# An antibody Fv against cobalamin synthesis protein P47K

A surface that mixes nonpolar side chains with charged and polar ones is awkward to bind, because an antibody must cover the former without stranding the latter away from water. This site, formed by helix, strands and a loop, posed that problem. It belongs to cobalamin synthesis protein P47K from Betaproteobacteria, and the sequence may represent a single domain.

Target: MHHHRDDIHSFVFESERAFDPMKLERYIGSLTSVYGPDMLRYKGVLYLDGVDRRVVFQGVHMLAVSDALDPWGTRTPSSKIVFIGRNLPEEAICRGLATCLVR

Starting Fv: VH: EVQLVESGGGLIQPGGSLRLSCSASEFTFSDYDMTWVRQAPGKGLEWVSIIYNNGDTNYADSVKGRFSISRDDSRNTLYLQMNSLRAEDTAVYYCARWGHSFLAPFKGIGFDIWGQGTMVTVSS VL: QSALTQPPSASGSPGQSVTISCTGTRSDGGKLYGVSWYQQHPGKAPKLIISEASNRPSGVPARFSGSKSGNRASLTVSGLQTEDEADYYCSSIDLDKASFVFGTGTKVTVL

In silico complex, binder last:
Amino acid sequence: MHHHRDDIHSFVFESERAFDPMKLERYIGSLTSVYGPDMLRYKGVLYLDGVDRRVVFQGVHMLAVSDALDPWGTRTPSSKIVFIGRNLPEEAICRGLATCLVR
Amino acid sequence: EVQLVESGGGLIQPGGSLRLSCSASEFTFSDYDMTWVRQAPGKGLEWVSIIYNNGDTNYADSVKGRFSISRDDSRNTLYLQMNSLRAEDTAVYYCARWGHSFLAPFKGIGFDIWGQGTMVTVSS
Amino acid sequence: QSALTQPPSASGSPGQSVTISCTGTRSDGGKLYGVSWYQQHPGKAPKLIISEASNRPSGVPARFSGSKSGNRASLTVSGLQTEDEADYYCSSIDLDKASFVFGTGTKVTVL
């Protein structure tokens, strides 16, 4: 009897508090260094302190990119980051991301 | 200043092997992802391989299974082991640092430091 | 590995502007990610001149500028000078393969 399971799962981080860009970059670097092989895809829209535009970022394993989009305009700024991977520690990652928020 | 110096190029027959080295100086080598990029005579640039600061690797499809990238952080040295060489592997091989500080203002993603290259010629 | 399409050559007189395109080869609506531009003089290593489509690293003259829309990026060299005669390559990231792609290259001639 053969049994096949999909171990891939996803979770979302959201916040209306801005990220400190330097803290976030350091945290993402640390995160990918530890969990990169199991981070199959991640992407999001970022609200960055000091940046008036929506920033999209995406990544796979260790490789991440960003791009600036349109200004926030009348939207309430907020970040939303989706993680897709195998056995990722959701609570630890979300707590780590929360440490990168300003005020 | 920040420098990358490649060595180990030369003339080799098809099917042969070579190991390239790249010495890094004046930056914290262990903090950076490192790459090899090649350029055949009279042709454009072609990415070959990357090794991330955590040791994970990736390769262009054209070299997978034949080339192996590695690093020795204690010696500030990047390596490329090239096996089963073919005529189409003939190129100048550049060592390049991958800069990936993508969220900080005024920083960017790109190959920000390059060596001067070492020539590999694969010919009968 | 697919290359990004660039015109083989471009030219201008001193003081004029030259614009070089860099186009993704897939028609599936894919966007260019992590676009960077490199200048290469004959016999020399490439040098990064534009990162993230439009950012200019410290020490690169302001006459170099870049932009991106969709699957196309552009490098503009304004106020063309004789030392700008070189080959220019774009690069982007292929997120599906976690790999890097260079453009076919453009030789800029200063008349």

All structures, gains and losses described here were computed, not measured. Numbering runs sequentially along each chain rather than by an antibody convention. Antibody residues are labelled VH or VL, and unlabelled residues belong to the target. Each round was compared with the parent sequence, the best design up to that point.

## Round 1: VH Y52M and VL S99G

VH Tyr52, in CDR-H2, lay against Met62, while VL Ser99, in CDR-L3, grazed Leu63. Swapping them for methionine and glycine was expected to weaken the complex. The variant could not be placed reliably, so losing the ring and loosening CDR-L3 both remained possible causes.

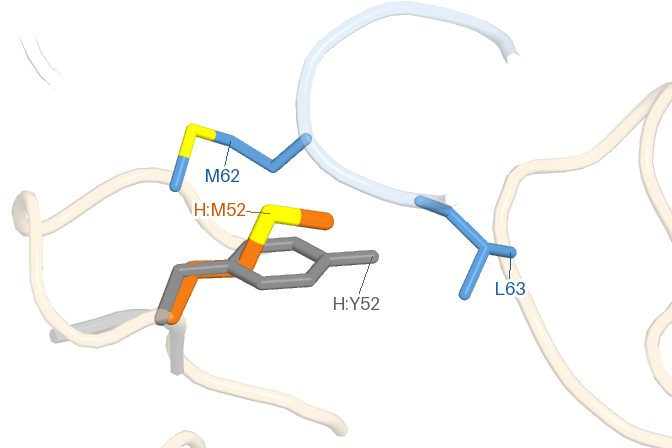
VH Y52M overlaid on the parent pose near Met62 and Leu63, with the old side chain gray, the new one orange and target residues blue. Only one of the repeated predictions is pictured each time, with dashes for its possible hydrogen bonds; some don't hold up in repeat predictions, and the text doesn't count them.

## Round 2: VH N54Y and VL F100Y

VH Asn54, in CDR-H2, rested on Ser33 and hydrogen-bonded to its backbone, and VL Phe100, in CDR-L3, covered Leu63. With tyrosine at both, the interface was predicted to bind far worse. No trustworthy pose emerged to distinguish extra bulk beside Ser33 from a hydroxyl beside Leu63.

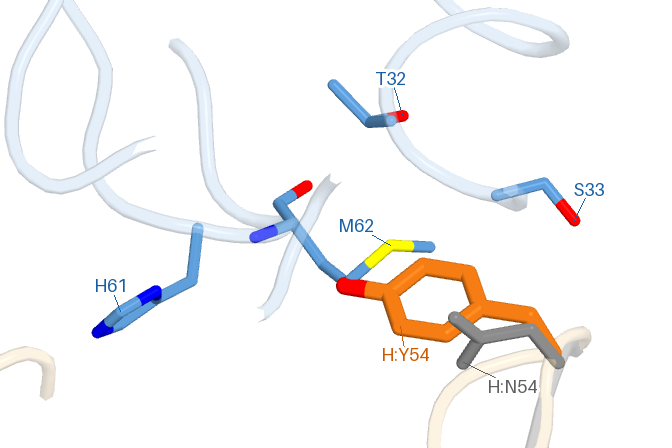
VH N54Y overlaid on the parent pose near Thr32, Ser33, His61 and Met62.

## Round 3: VH Y52F and VL L95A

These swaps took the hydroxyl from VH Tyr52, against Met62, and shortened VL Leu95, which met Gln58 and Val65 from CDR-L3. In silico, the pair looked like a downgrade. Its placement was uncertain, and lost packing from the leucine was only one possible explanation.

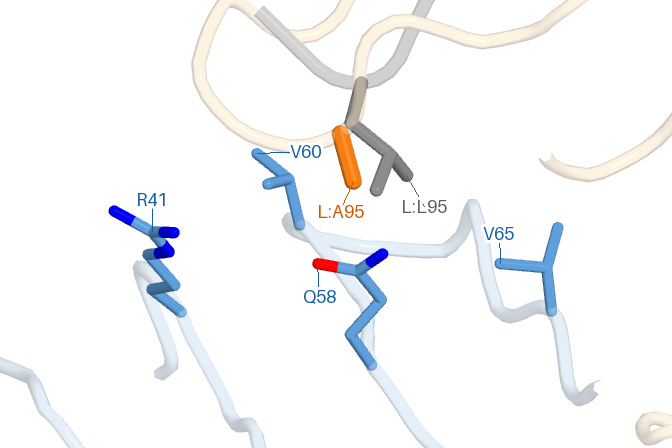
VL L95A with Arg41, Gln58, Val60 and Val65.

## Round 4: VH N54E

Glutamate alone replaced VH Asn54, the partner of Ser33. Following this swap, predicted binding was severely impaired, with no dependable pose. A negative charge may have been unwelcome here, since a carboxylate is costly to desolvate and offers nothing to a backbone carbonyl.

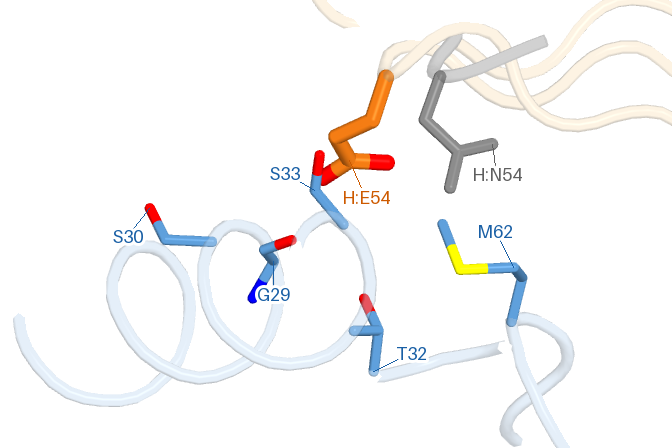
VH N54E with Gly29, Ser30, Thr32, Ser33 and Met62.

## Round 5: VH L103R and VH I109V

In CDR-H3, VH Leu103 nestled against Leu24, Glu25 and Leu46, its backbone bonding to Glu25, while VH Ile109 touched Val65. Arginine and valine in their places were expected to weaken the complex. The pose was unresolved, but arginine plausibly suited the target's leucines poorly, and valine had less reach.

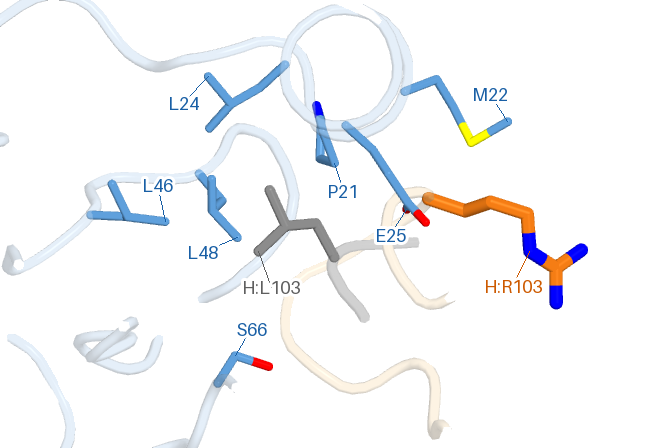
VH L103R overlaid on the parent pose near Pro21, Leu24, Glu25 and Leu46.

## Round 6: VH N53Y and VH N54I

VH Asn53 only brushed Ser33, to which VH Asn54 was hydrogen-bonded. For the variant with tyrosine and isoleucine there, modelled binding was worse. Without a credible pose, I could only suspect that this polar edge disfavored one or both of these bulky, largely nonpolar groups.

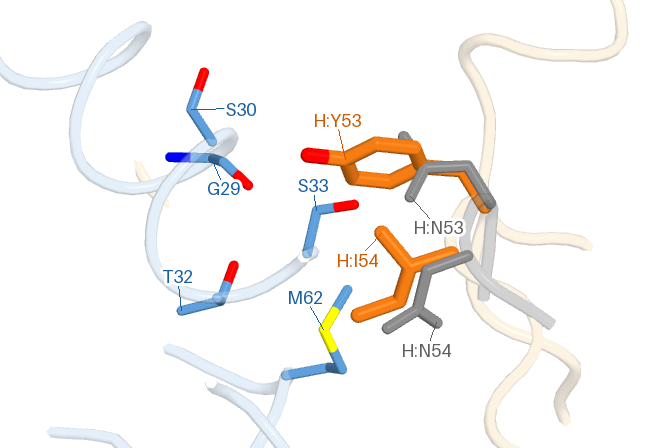
VH N53Y and N54I overlaid on the parent pose near Ser30, Thr32, Ser33 and Met62.

## Round 7: VH N53K

Lysine took the place of VH Asn53 and its glancing contact with Ser33. Computationally this was an upgrade, and it became the parent sequence. VH Lys53 made no lasting contact with the target, so direct interactions did not explain the gain.

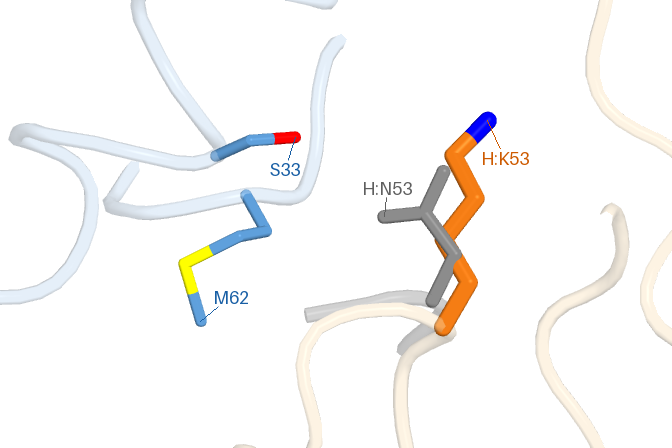
VH N53K with Ser33 and Met62.

## Round 8: VH L103Y and VL F100D

Tyrosine replaced VH Leu103, against Leu24 and Glu25, and aspartate replaced VL Phe100, against Leu63. The resulting complex showed impaired binding in the model. The Fv sat differently, with VH Tyr103 off the target and VL Asp100 forming a salt bridge to Arg41. That bridge apparently could not repay the lost nonpolar contacts.

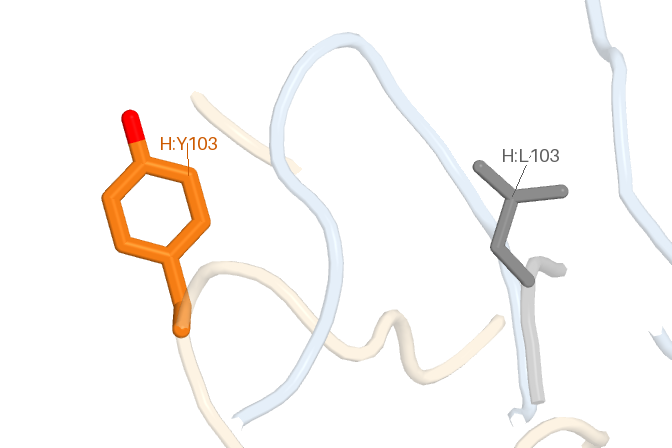
VH L103Y, with the parent overlaid on the new pose and no target residue close enough to draw.

## Round 9: VL I93S and VL A98P

In CDR-L3, VL Ile93 spanned Leu63 and Val65, and VL Ala98 skimmed Val60, His61 and Leu63. Serine and proline here were expected to weaken the complex greatly. No pose was convincing; the serine may have stripped away hydrophobic cover, or the proline distorted the loop.

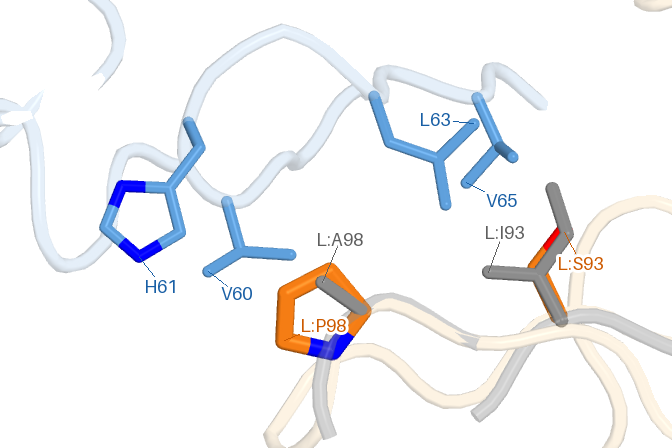
VL I93S and A98P overlaid on the parent pose near Val60, His61, Leu63 and Val65.

## Round 10: VH Y52W and VH W98F

VH Tyr52, on Met62, grew to tryptophan, while VH Trp98, on Leu63 from CDR-H3, shrank to phenylalanine. This interface was predicted to bind better, and both swaps entered the parent sequence. VH Trp52 reached both Met62 and Leu63, VH Phe98 kept Leu63, and VL Leu95 now touched it too. The rings may have fitted better around Leu63, though neither swap could take sole credit.

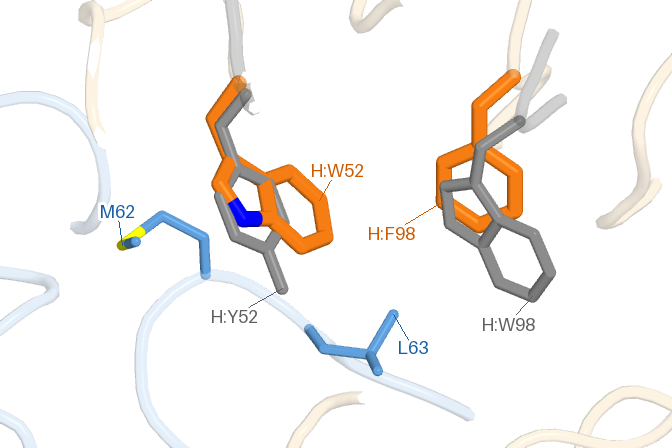
VH Y52W and W98F with Met62 and Leu63.

## Round 11: VH S101R and VH L103Y

VH Ser101, in CDR-H3, hydrogen-bonded to Glu25, and VH Leu103 lay against Leu24 and Glu25. Arginine and tyrosine there looked like a major downgrade in silico. The pose was indeterminate. Arginine might seem a natural partner for Glu25, but either larger residue could have crowded the loop against the helix.

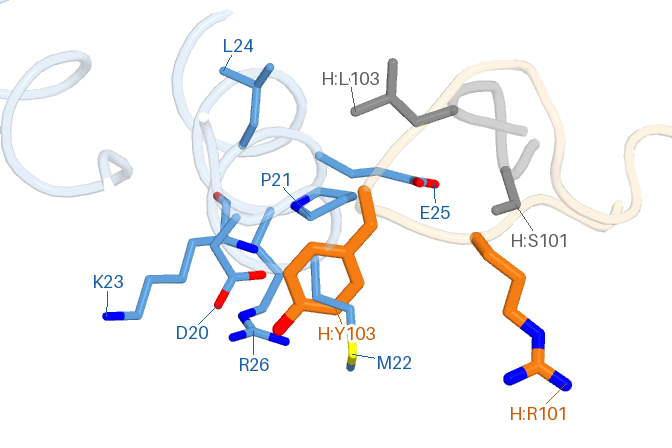
VH S101R and L103Y overlaid on the parent pose near Pro21, Leu24, Glu25 and Arg26.

## Round 12: VH P105W

VH Pro105, in CDR-H3, had no persistent target contact. Following its swap to tryptophan, computed binding was impaired. The indole just grazed Pro21, and VH Phe102 gained Leu24 and Leu46, but VH Ile109 lost Val65. Proline may have served by holding the loop in shape.

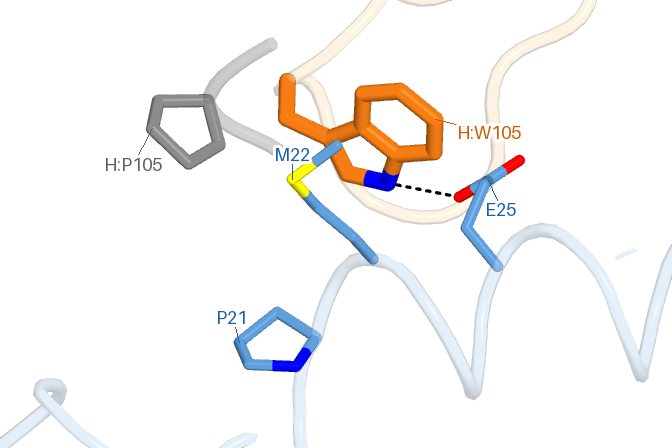
VH P105W near Pro21, Met22 and Glu25, with the parent overlaid on the new pose.

## Round 13: VH F106L and VL L95F

VH Phe106, in CDR-H3, made no regular target contact, whereas VL Leu95 lay across Gln58, Gly59, Val60 and Leu63. Exchanging their residue types was expected to weaken the complex. VH Leu106 stayed unengaged, and VL Phe95 traded Leu63 for Val65. VH Lys107 gained a hydrogen bond to the Ser66 backbone, while VH Ile109 lost Val65. These mixed changes gave no clear explanation.

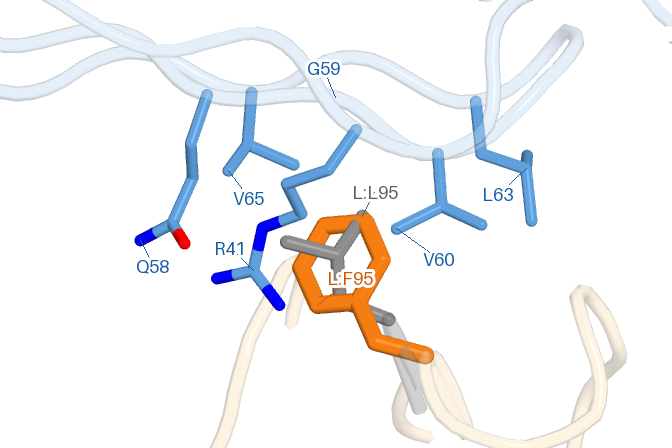
VL L95F with Arg41, Gln58, Gly59, Val60, Leu63 and Val65.

## Round 14: VH W52F and VH H100E

VH Trp52 covered Met62 and Leu63. VH His100, in CDR-H3, touched Leu63 and Ala64 and hydrogen-bonded to the Ala64 backbone. With phenylalanine and glutamate, respectively, predicted binding was much worse.

VH Phe52 kept both partners, but VH Glu100 merely brushed the like-charged Glu25. VH Asn54 lost its hydrogen bond, VL Leu95 left Gly59 and Val60, and both it and VL Ile93 gained Val65. Losing the histidine's hold seemed the likelier cause, although it was not isolated.

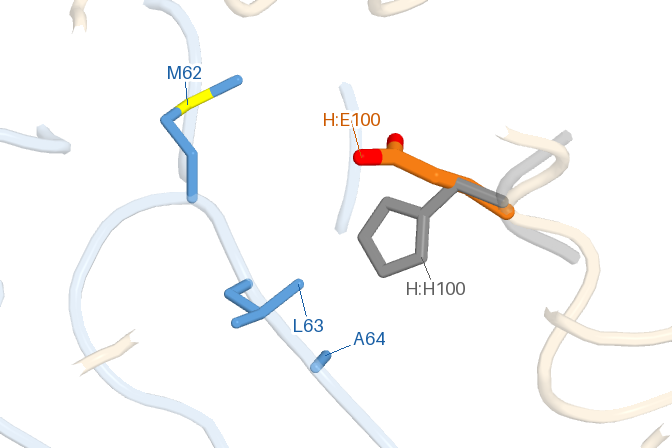
VH H100E with Met62, Leu63 and Ala64.

## Round 15: VH W52Y and VH N54K

VH Trp52, over Met62 and Leu63, reverted to tyrosine, and VH Asn54, bonded to the Ser33 backbone, became lysine. The calculation showed an upgrade, and both swaps joined the parent sequence.

VH Tyr52 retained both partners, and VH Lys54 rested on Ser33 without the hydrogen bond. VH Phe102 lost Phe57 and Val65, and VL Leu95 lost Gly59, so the contacts did not explain the gain. Alongside N53K and N54E, it suggested that CDR-H2 preferred positive charge.

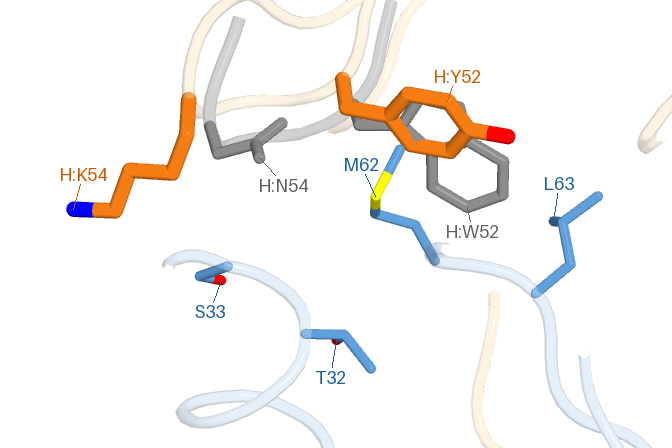
VH W52Y and N54K with Thr32, Ser33, Met62 and Leu63.

## Round 16: VH L103A and VH P105Y

VH Leu103 met Leu24 and Glu25, with a backbone hydrogen bond to the latter, while VH Pro105 stood clear. Following swaps to alanine and tyrosine, modelled binding fell sharply. VH Ala103 scarcely reached Glu25, and VH Tyr105 found no stable partner. VH His100 lost Leu63, and VH Phe102 lost Ala64 and its bond to Glu25, suggesting a wider loosening of CDR-H3.

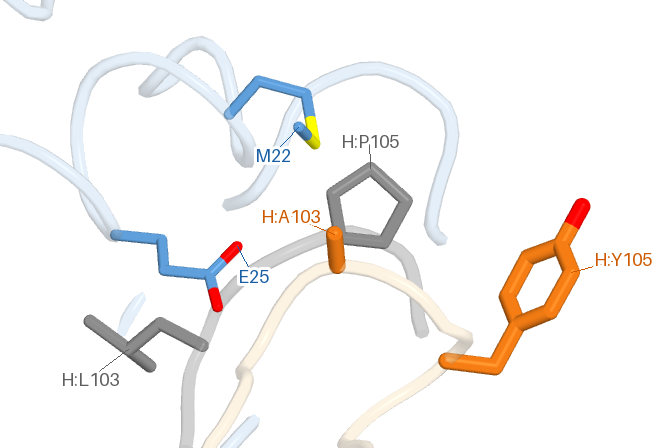
VH L103A and P105Y near Met22 and Glu25, with the parent overlaid on the new pose.

## Round 17: VH F102L and VL G34R

VH Phe102 touched Glu25, Ile28 and Ala64, its backbone bonding to Glu25 and Ser66. VL Gly34, in CDR-L1, skimmed Val65. Leucine and arginine in their places were expected to weaken the complex substantially.

VH Leu102 kept the backbone bonds and touched Ile28, Phe57, Ala64, Val65 and Ser66. VL Arg34 met Val65 and bonded to the Ala64 backbone, and CDR-L3 gained contacts with Gly59 and Val65. However, VH His100 lost its Ala64 bond, and both it and VH Phe98 left Leu63. The arginine may have displaced the histidine.

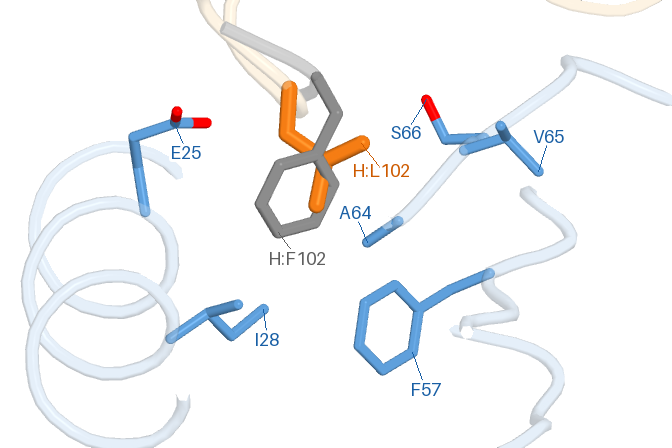
VH F102L with Glu25, Ile28, Phe57, Ala64, Val65 and Ser66.

## Round 18: VH A104N and VL L95S

VH Ala104, in CDR-H3, had no consistent contact in this parent sequence, and VL Leu95 leaned on Gln58. For the asparagine and serine variant, predicted binding was far worse. VH Asn104 only grazed Glu25 and VL Ser95 only grazed Val60, though VH Phe102 regained Phe57 and Val65. Lost leucine packing was a plausible cause, echoing round 3, but neither round isolated it.

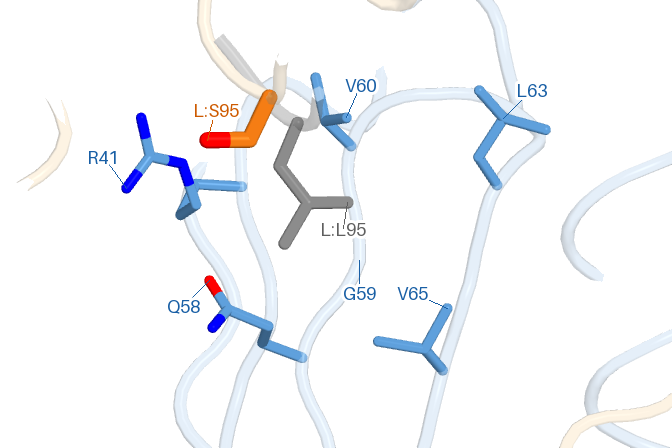
VL L95S with Arg41, Gln58, Gly59, Val60, Leu63 and Val65.

## The resulting design and what the target wants

The best design came from round 15 and differed from the start by VH N53K, N54K and W98F. It was predicted to bind far better than the starting Fv, with a confidently modelled interface.

Final Fv: VH: EVQLVESGGGLIQPGGSLRLSCSASEFTFSDYDMTWVRQAPGKGLEWVSIIYKKGDTNYADSVKGRFSISRDDSRNTLYLQMNSLRAEDTAVYYCARFGHSFLAPFKGIGFDIWGQGTMVTVSS VL: QSALTQPPSASGSPGQSVTISCTGTRSDGGKLYGVSWYQQHPGKAPKLIISEASNRPSGVPARFSGSKSGNRASLTVSGLQTEDEADYYCSSIDLDKASFVFGTGTKVTVL

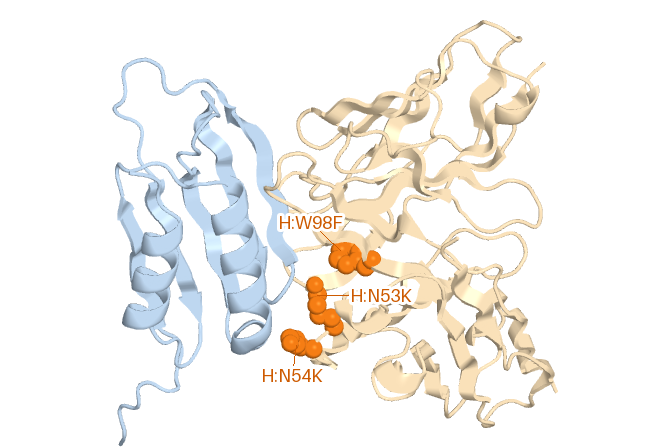
The whole complex, with the target pale blue, the Fv pale orange and side chains differing from the start as orange spheres.

The predictions favored a largely nonpolar collar around Leu63, built from VH Tyr52, Phe98 and His100 with VL Ile93 and Phe100. Tyrosine or tryptophan at VH 52 also covered Met62. CDR-H3 appeared to need VH His100 bonded to the Ala64 backbone, VH Phe102 against Ile28 and Ala64, and VH Leu103 against Leu24, with the loop's backbone engaging Glu25 and Ser66.

At the rim, the predictions favored lysine at VH 53 and 54, near Ser33, and leucine at VL 95, against Gln58. VL Tyr33 hydrogen-bonded to Gln58, and salt bridges joined VL Lys68 to Asp67 and VL Asp96 to Arg41, although no swap tested those three.

The clearest things to avoid were glutamate at VH 54 and tryptophan at VH 105, each tested alone. Paired swaps also argued against acids at VH 100 or VL 100, small polar residues at VL 93 or 95, and replacing VH Leu103. New contacts elsewhere were not predicted to make up for weakening the hold on Leu63 and Ala64.